Substitutions in a minibinder against TraN

The target was the conjugative transposon protein TraN from Flavobacteriaceae, possibly a single domain of it. Its binding site was formed mostly by beta strands, with many charged side chains and a few hydrophobic ones.

Target sequence: MRLENIVFDKEELYFVIQIRNNSTLDYDLDFLNLSVETRQKGKRKSLQRLYKEPIFKHHLSSKIVVNETVRLIYVMPKFSLSNDRRVILELNEKDGERNIEMKVSHKYINNPN

Starting binder, 90 residues: GLSNASERRIRDVADMIIEDHAEEQLGIDVDEIYNMVAEYYIEDGELYADVTLDLGDIYYEIKLRLDIDDYYDSDDYDDYRYEISIRRLN

This is the structural model for those sequences.
Amino acid sequence: MRLENIVFDKEELYFVIQIRNNSTLDYDLDFLNLSVETRQKGKRKSLQRLYKEPIFKHHLSSKIVVNETVRLIYVMPKFSLSNDRRVILELNEKDGERNIEMKVSHKYINNPN
Amino acid sequence: GLSNASERRIRDVADMIIEDHAEEQLGIDVDEIYNMVAEYYIEDGELYADVTLDLGDIYYEIKLRLDIDDYYDSDDYDDYRYEISIRRLN
Repeated sequence: MRLENIVFDKEELYFVIQIRNNSTLDYDLDFLNLSVETRQKGKRKSLQRLYKEPIFKHHLSSKIVVNETVRLIYVMPKFSLSNDRRVILELNEKDGERNIEMKVSHKYINNPN
Repeated sequence: GLSNASERRIRDVADMIIEDHAEEQLGIDVDEIYNMVAEYYIEDGELYADVTLDLGDIYYEIKLRLDIDDYYDSDDYDDYRYEISIRRLN
């Protein structure tokens, strides 16, 4: 999973996400979610994640075939992040254990194209 | 198997281990990493995480094995047994 670009237009953020199945088995999608995580430094740190509801998300294909690449667009109202926050993109497999998380720096969110 | 809430907590523990060891070993602030991509899977009472850190020109691989047979329902990773390795990819 790769974040190709974040585009800002008319008070909206467009997350352009590329997913390629490089494995030997087809990938049956359960969900792709976006949340904001606050990270506290220290030994007894806590992680808090807040799901963000999109304005529009691409209708997810139920399957990504072996060696197939899909491109998805996830549209959000404009937001910015403090330095202790980041975006989490979570891709989960239906009836499987191939789950992927991508943590995206506040720098990308606050400096879109 | 684990409930969704328990699996989420275990992934959060894994993330904390990975990020703290990356900061310590690499001397970086994890919040300044451009991209961190983690793949998780559970096998035989262990959580495995395969992680790629993108620092721009430098990429690191992090592999974690976390013992969850005796899940403690704790967010303190000192309560867990684990093995972790970090290596440069390029």

The binder began with its first helix against the charged part of the site and its first strand paired with target residues N99 to K103. Each variant was made from the best design so far, called the working design, and compared with it. All structures and binding outcomes were computational predictions, not measurements.

The first variant changed M to S at position 16 and A to K at position 38, and it ranked lower than the start. In the helix, M16 had rested against target K45, while the backbone of A38 in the strand had hydrogen bonded to target E101. The variant could not be placed reliably on the target, so either the loss of nonpolar contact or the new charge could have been responsible.

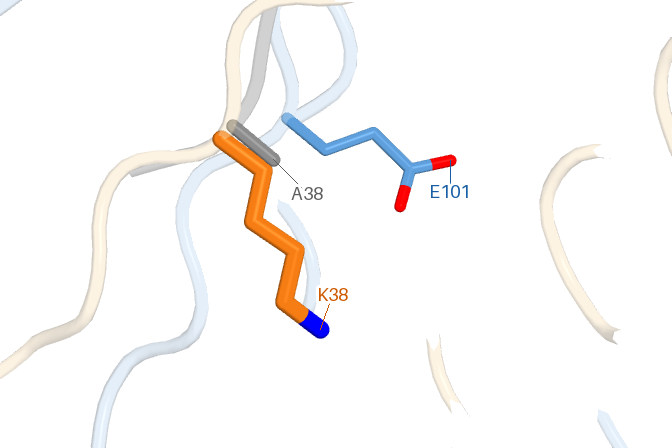
A to K at binder position 38 near target E101, with the old side chain in gray, the new one in orange and target residues in blue. In every panel, a dashed line is a polar contact in that particular model; the text goes by what most predictions agree on, which may be fewer bonds.

Changing A to G at position 38 and Y to R at position 40 gave a poorer predicted binder. The backbones of A38 and Y40 had paired with target E101 and N99, respectively, and Y40 had also lain against E101. No dependable complex emerged. Glycine tends to weaken beta strands and arginine removed an aromatic surface, so both were plausible causes.

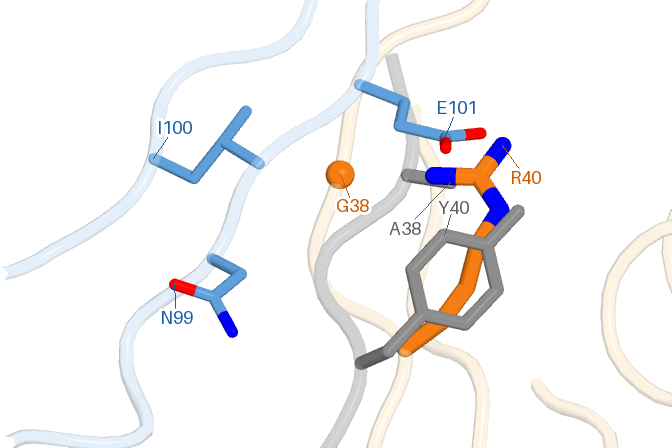
Y to R at binder position 40 and A to G at position 38, with target N99, I100 and E101.

With R to N at position 11 and E to N at position 23, the binder was predicted to bind more weakly. R11 had formed a salt bridge with target E90 and touched N99, and E23 had bridged to target R39 and K41. The new binding geometry was uncertain, but a short, neutral asparagine could not have kept the ion pairs at either helix position.

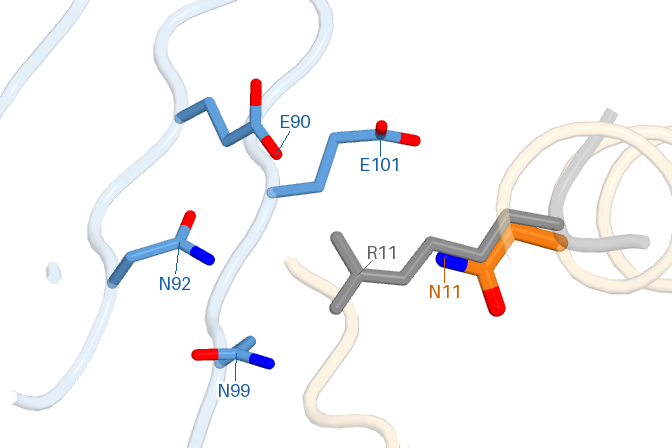
R to N at binder position 11, with target E90, N92, N99 and E101.

Substituting R to Q at position 8 and Y to P at position 34 left the ranking about the same. Q8 stayed against target R49 without arginine's like charge. In the strand, Y34 had only grazed the target, whereas P34 made a backbone hydrogen bond with target S105 and leaned on Y108. Target K103 gained close contact with binder D15 but lost it with M36, and the start remained the working design.

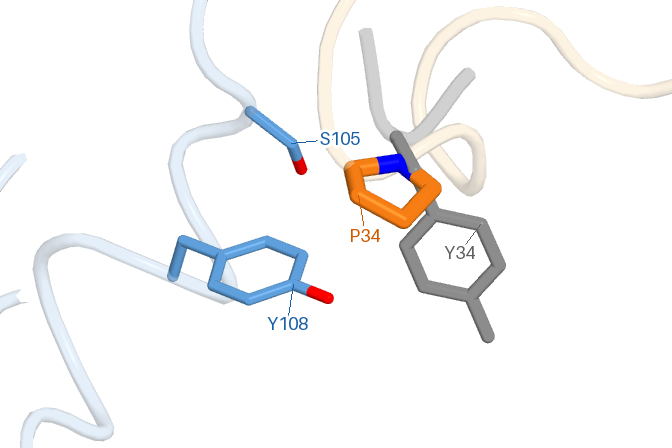
Y to P at binder position 34, beside target S105 and Y108.

The variant with D to P at position 31 and I to V at position 42 ranked about level with the start. D31 in the loop had brushed several target residues, and P31 brushed only target S105. Strand position 42 made slight contact with target E97 with either side chain. Such peripheral contacts probably left little to lose.

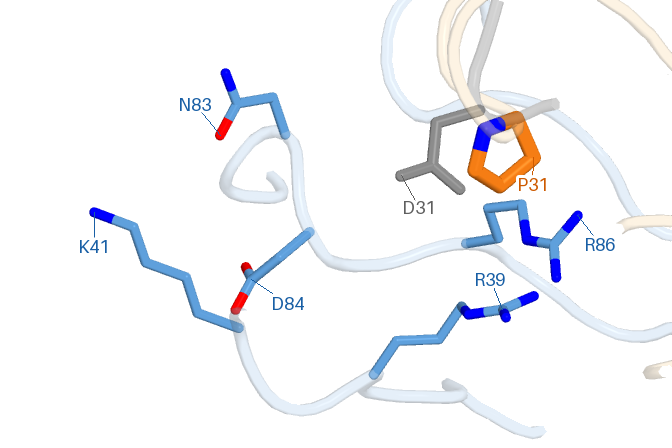
D to P at binder position 31, with target R39, K41, N83, D84 and R86.

Replacing E with W at position 19 and D with N at position 76 was predicted to destabilize the complex severely. From the helix, E19 had formed salt bridges with target R39, R86 and K103, while loop residue D76 had scarcely reached target K43. No reliable bound structure was obtained. Putting a bulky, neutral ring into that basic cluster seemed the likelier cause, although it was not tested alone.

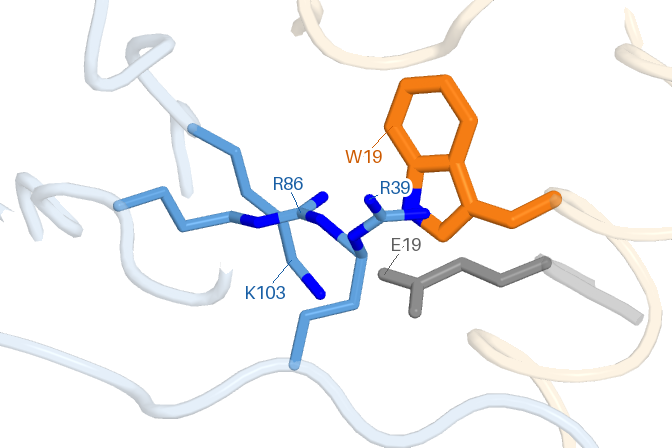
E to W at binder position 19, with target R39, R86 and K103.

Next came Y to L at position 34 and Y to L at position 77, which ranked higher and became the working design. L34 formed a backbone hydrogen bond with target S105 and settled against Y108, and L77 lightly touched target K45 from a loop position that had lacked steady contact. In the helix, D15, M16 and D20 gained packing with target K103, S46 and K45, respectively. Proline at position 34 had made the same contacts as leucine without an overall gain, so those contacts alone did not establish the cause.

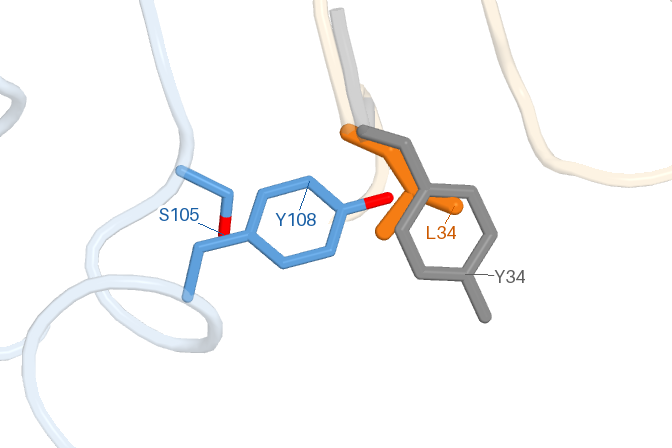
Y to L at binder position 34, beside target S105 and Y108.

A variant with L to R at position 34 and Y to F at position 40 showed no clear change in predicted binding. R34 kept the backbone bond to target S105 and the contact with Y108, and F40 kept tyrosine's contacts with target N99 and E101. Binder D31 lost a salt bridge to target K41 that the working design made. The strand pairing survived, but the variant was not carried forward.

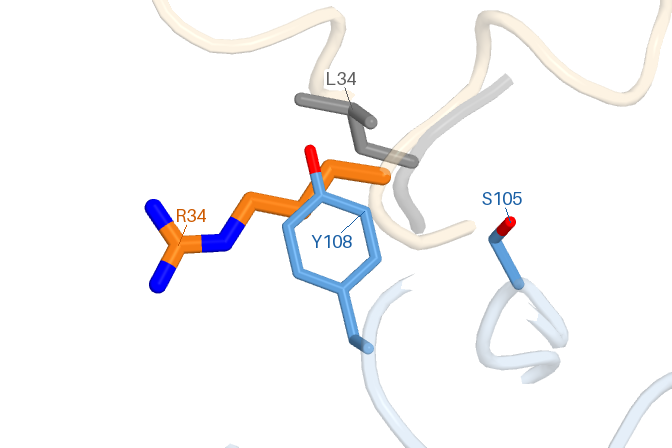
L to R at binder position 34, beside target S105 and Y108.

Changing E to L at position 23 and L to F at position 77 gave a comparable predicted binder. L23 gave up glutamate's salt bridges to target R39 and K45, and F77 skimmed target R44 instead of K45. Binder M16 and D20 lost packing, while D31 gained a backbone hydrogen bond to target K107. E23 thus appeared dispensable, which suggested that R11 had been the greater loss when both became asparagine.

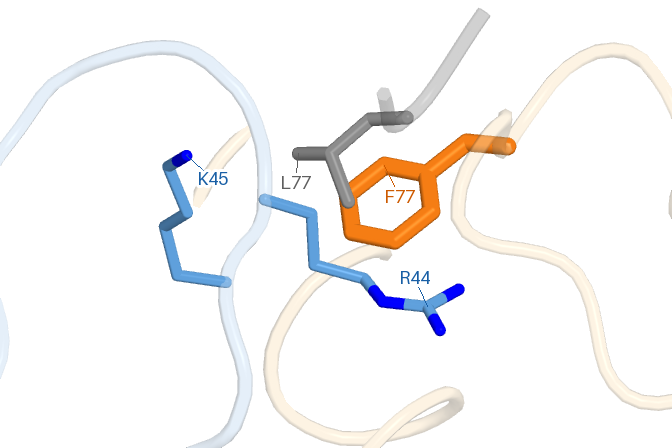
L to F at binder position 77, near target R44 and K45.

The combination of E to R at position 19 and N to Q at position 35 ranked far lower. E19 had engaged target R39, R86 and K103 despite the nearby acidic E37, and N35 had lain against target M102. The variant had no trustworthy placement, but arginine would be expected to repel the basic cluster. Both variants that removed E19 had fallen steeply, pointing to a need for its negative charge.

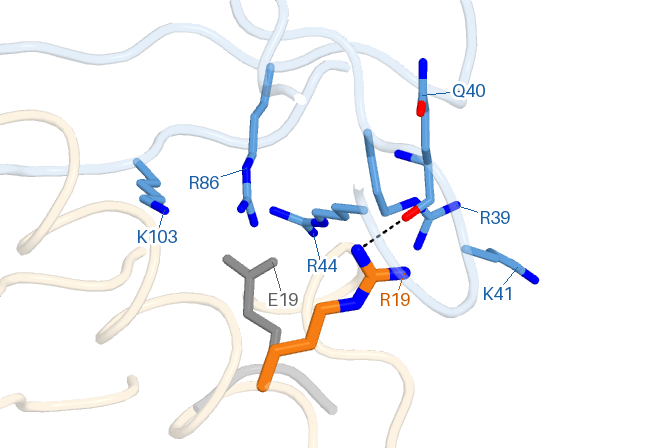
E to R at binder position 19, with target residues including R39, R86 and K103.

With D to N at position 31 and D to A at position 76, the ranking hardly moved. N31 traded the salt bridge with target K41 for contact with target D84, and position 76 had no steady contact before or after. Neighboring binder E32 picked up a salt bridge to target K107, which may have made up for the lost one.

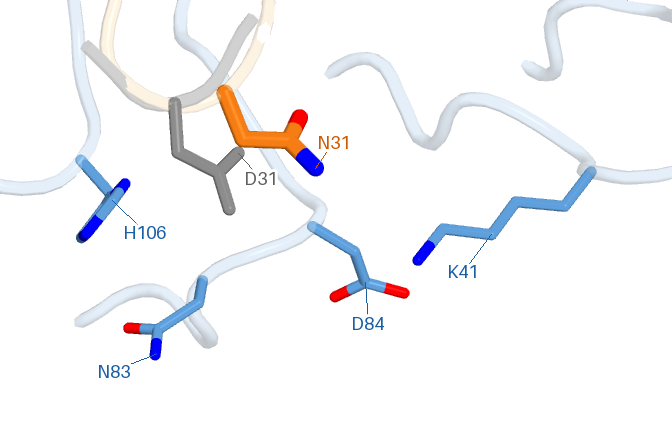
D to N at binder position 31, with target K41, N83, D84 and H106.

A single substitution, E to L at position 39, left the predicted stability of the complex about unchanged. This strand residue shifted its contact from target I100 to R98, while binder D15 and D20 lost packing against target K103 and K45. A more hydrophobic side chain here brought no evident advantage.

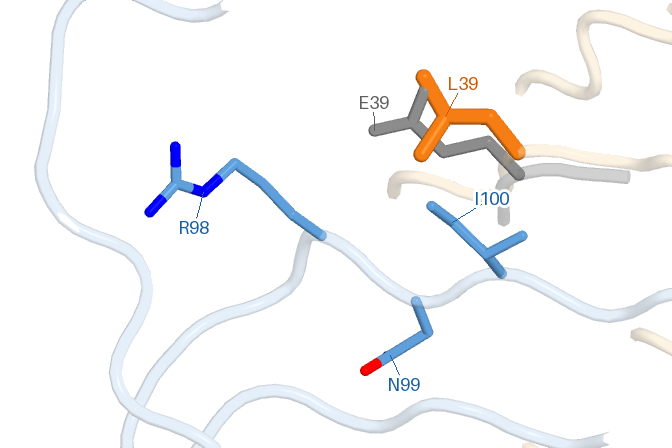
E to L at binder position 39, with target R98, N99 and I100.

The variant carrying D to W at position 20 was predicted to bind about as tightly as the working design. The helix lost this residue's salt bridge with target K45, and the tryptophan lay against target G42 and K43 instead. Among other shifts, binder E32 bridged to target K107 and M16 left target S46. Unlike its neighbor E19, D20 appeared replaceable by a large neutral group.

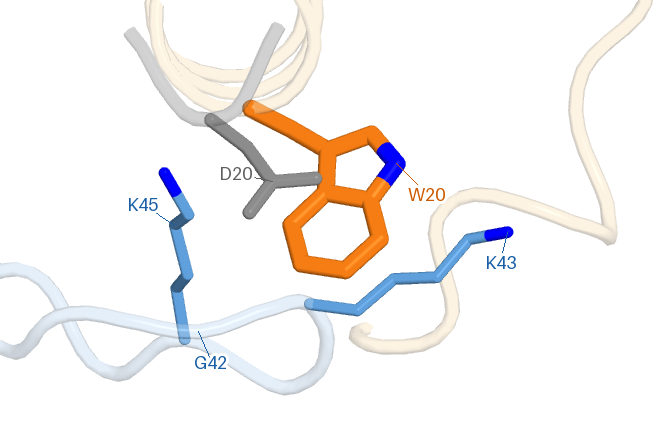
D to W at binder position 20, with target G42, K43 and K45.

Substituting V to L at position 30 and A to E at position 38 was predicted to destabilize the complex. L30 in the loop kept valine's contact with target R39. E38 retained the backbone bond to target E101 but placed a negative charge beside that glutamate. Repulsion was a reasonable explanation, although binder D31 also lost its salt bridge with target K41 and the leucine could have contributed.

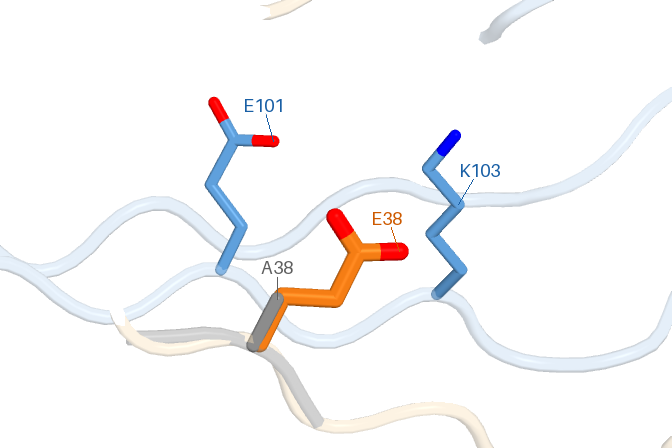
A to E at binder position 38, with target E101 and K103.

Changing V to Q at position 37 and D to N at position 78 made little difference to the ranking. Q37 kept valine's contact with target M102, reached target I100 and M1, and hydrogen bonded to the M1 backbone. Loop position 78 stayed without a steady partner. Binder E23 and D31 lost salt bridges to target K45 and K41, perhaps cancelling the added contacts.

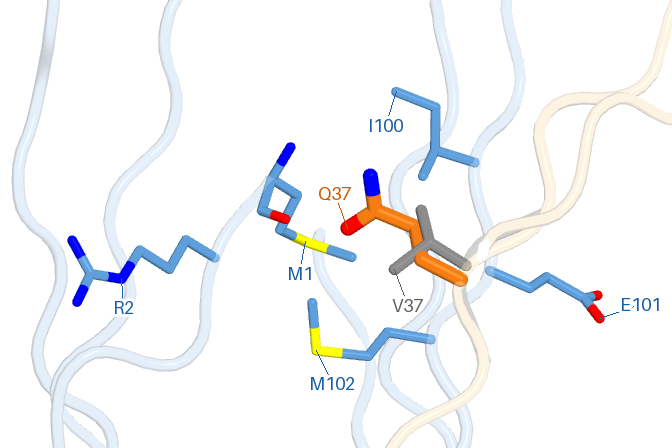
V to Q at binder position 37, with target M1, R2, I100, E101 and M102.

On its own, Y to F at position 40 gave a better predicted binder, which became the working design. F40 made the same backbone bond to target N99 and the same contact with E101, so the contacts did not explain why removing the hydroxyl helped. The same substitution had brought no gain alongside L to R at position 34, suggesting that the arginine had offset it.

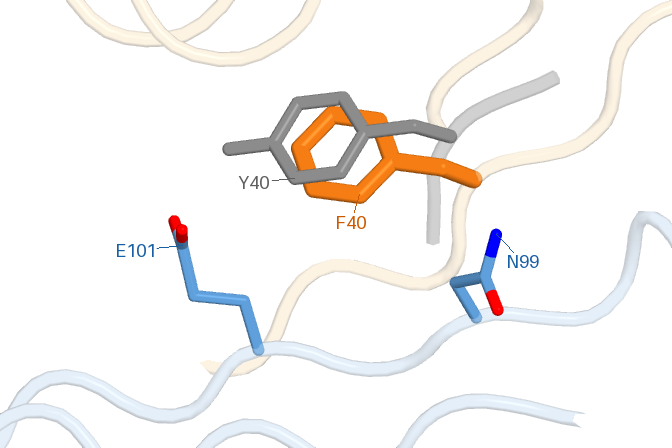
Y to F at binder position 40, beside target N99 and E101.

The variant with D to S at position 15 and A to I at position 38 was predicted to bind more tightly, and both substitutions were kept. D15 had formed salt bridges with target R49 and K103 but sat near the like charge of E101, whereas S15 only lightly touched target E101 and K103. I38 preserved the backbone bond to target E101. Relief of repulsion, isoleucine's preference for beta strands, or both may have outweighed the lost salt bridges.

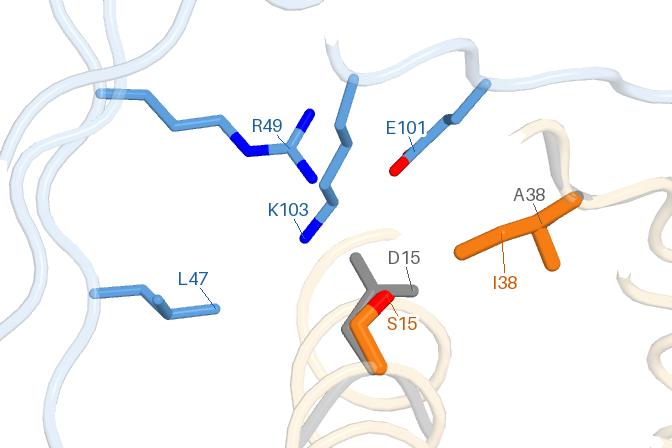
D to S at binder position 15 and A to I at position 38, with target L47, R49, E101 and K103.

Combining E to S at position 7 with N to L at position 35 was predicted to stabilize the complex, and this pair joined the working design. S7 gave up the helix's glutamate hydrogen bond to target N99 and just reached target E97. N35 had been only loosely in touch with the target strand, but L35 nestled against target M102 and V104, and binder F40 gained packing with target N99. Covering those hydrophobic side chains with leucine was a plausible source of the gain, though neither substitution was isolated.

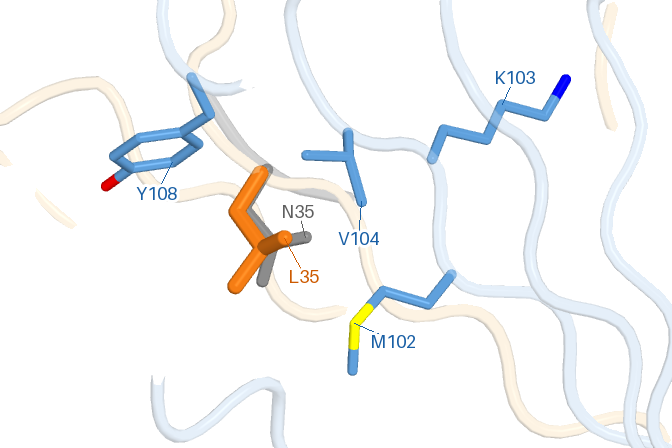
N to L at binder position 35, with target M102, K103, V104 and Y108.

That variant was the best overall, ranking far higher than the start with a confidently predicted interface. It carried S7, S15, L34, L35, I38, F40 and L77 in place of the starting residues.

Final sequence: GLSNASSRRIRDVASMIIEDHAEEQLGIDVDEILLMVIEFYIEDGELYADVTLDLGDIYYEIKLRLDIDDYYDSDDLDDYRYEISIRRLN

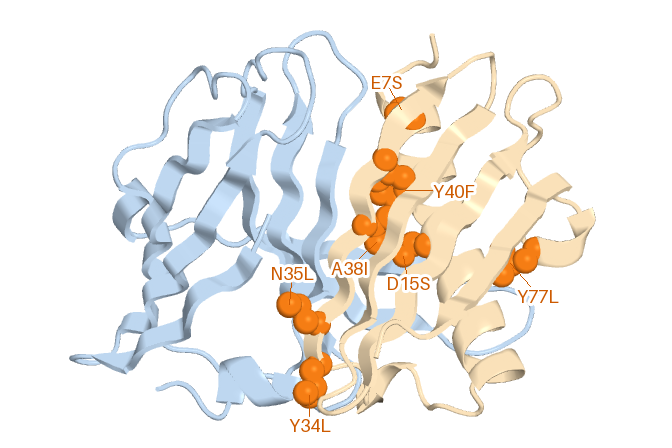
The final complex, with the target in pale blue, the binder in pale orange and the side chains that differ from the start as orange spheres.

Overall, the predictions favored a binder strand whose backbone at positions 34, 36, 38 and 40 paired with target S105, K103, E101 and N99, and whose side chains were mostly hydrophobic. In the best design, L34 met target Y108, L35 covered target M102 and V104, M36 and V37 lay against target K103 and M102, and position 38 held isoleucine. Phenylalanine over tyrosine at position 40 was the only gain traced to a single substitution.

On the helix, the predictions favored glutamate at position 19, facing target R39, R86 and K103, and probably arginine at position 11, facing target E90 and E101. Binder D12 paired with target R49, M16 covered target K45 to L47, and a small, neutral serine at position 15 ended up hydrogen bonded to target K103. The outer salt bridges from binder positions 20, 23 and 31 appeared expendable. The choices to avoid, all inferred from paired substitutions, were tryptophan or arginine at position 19, glycine or a charged residue at position 38, and possibly asparagine at 11, serine at 16 and arginine at 40.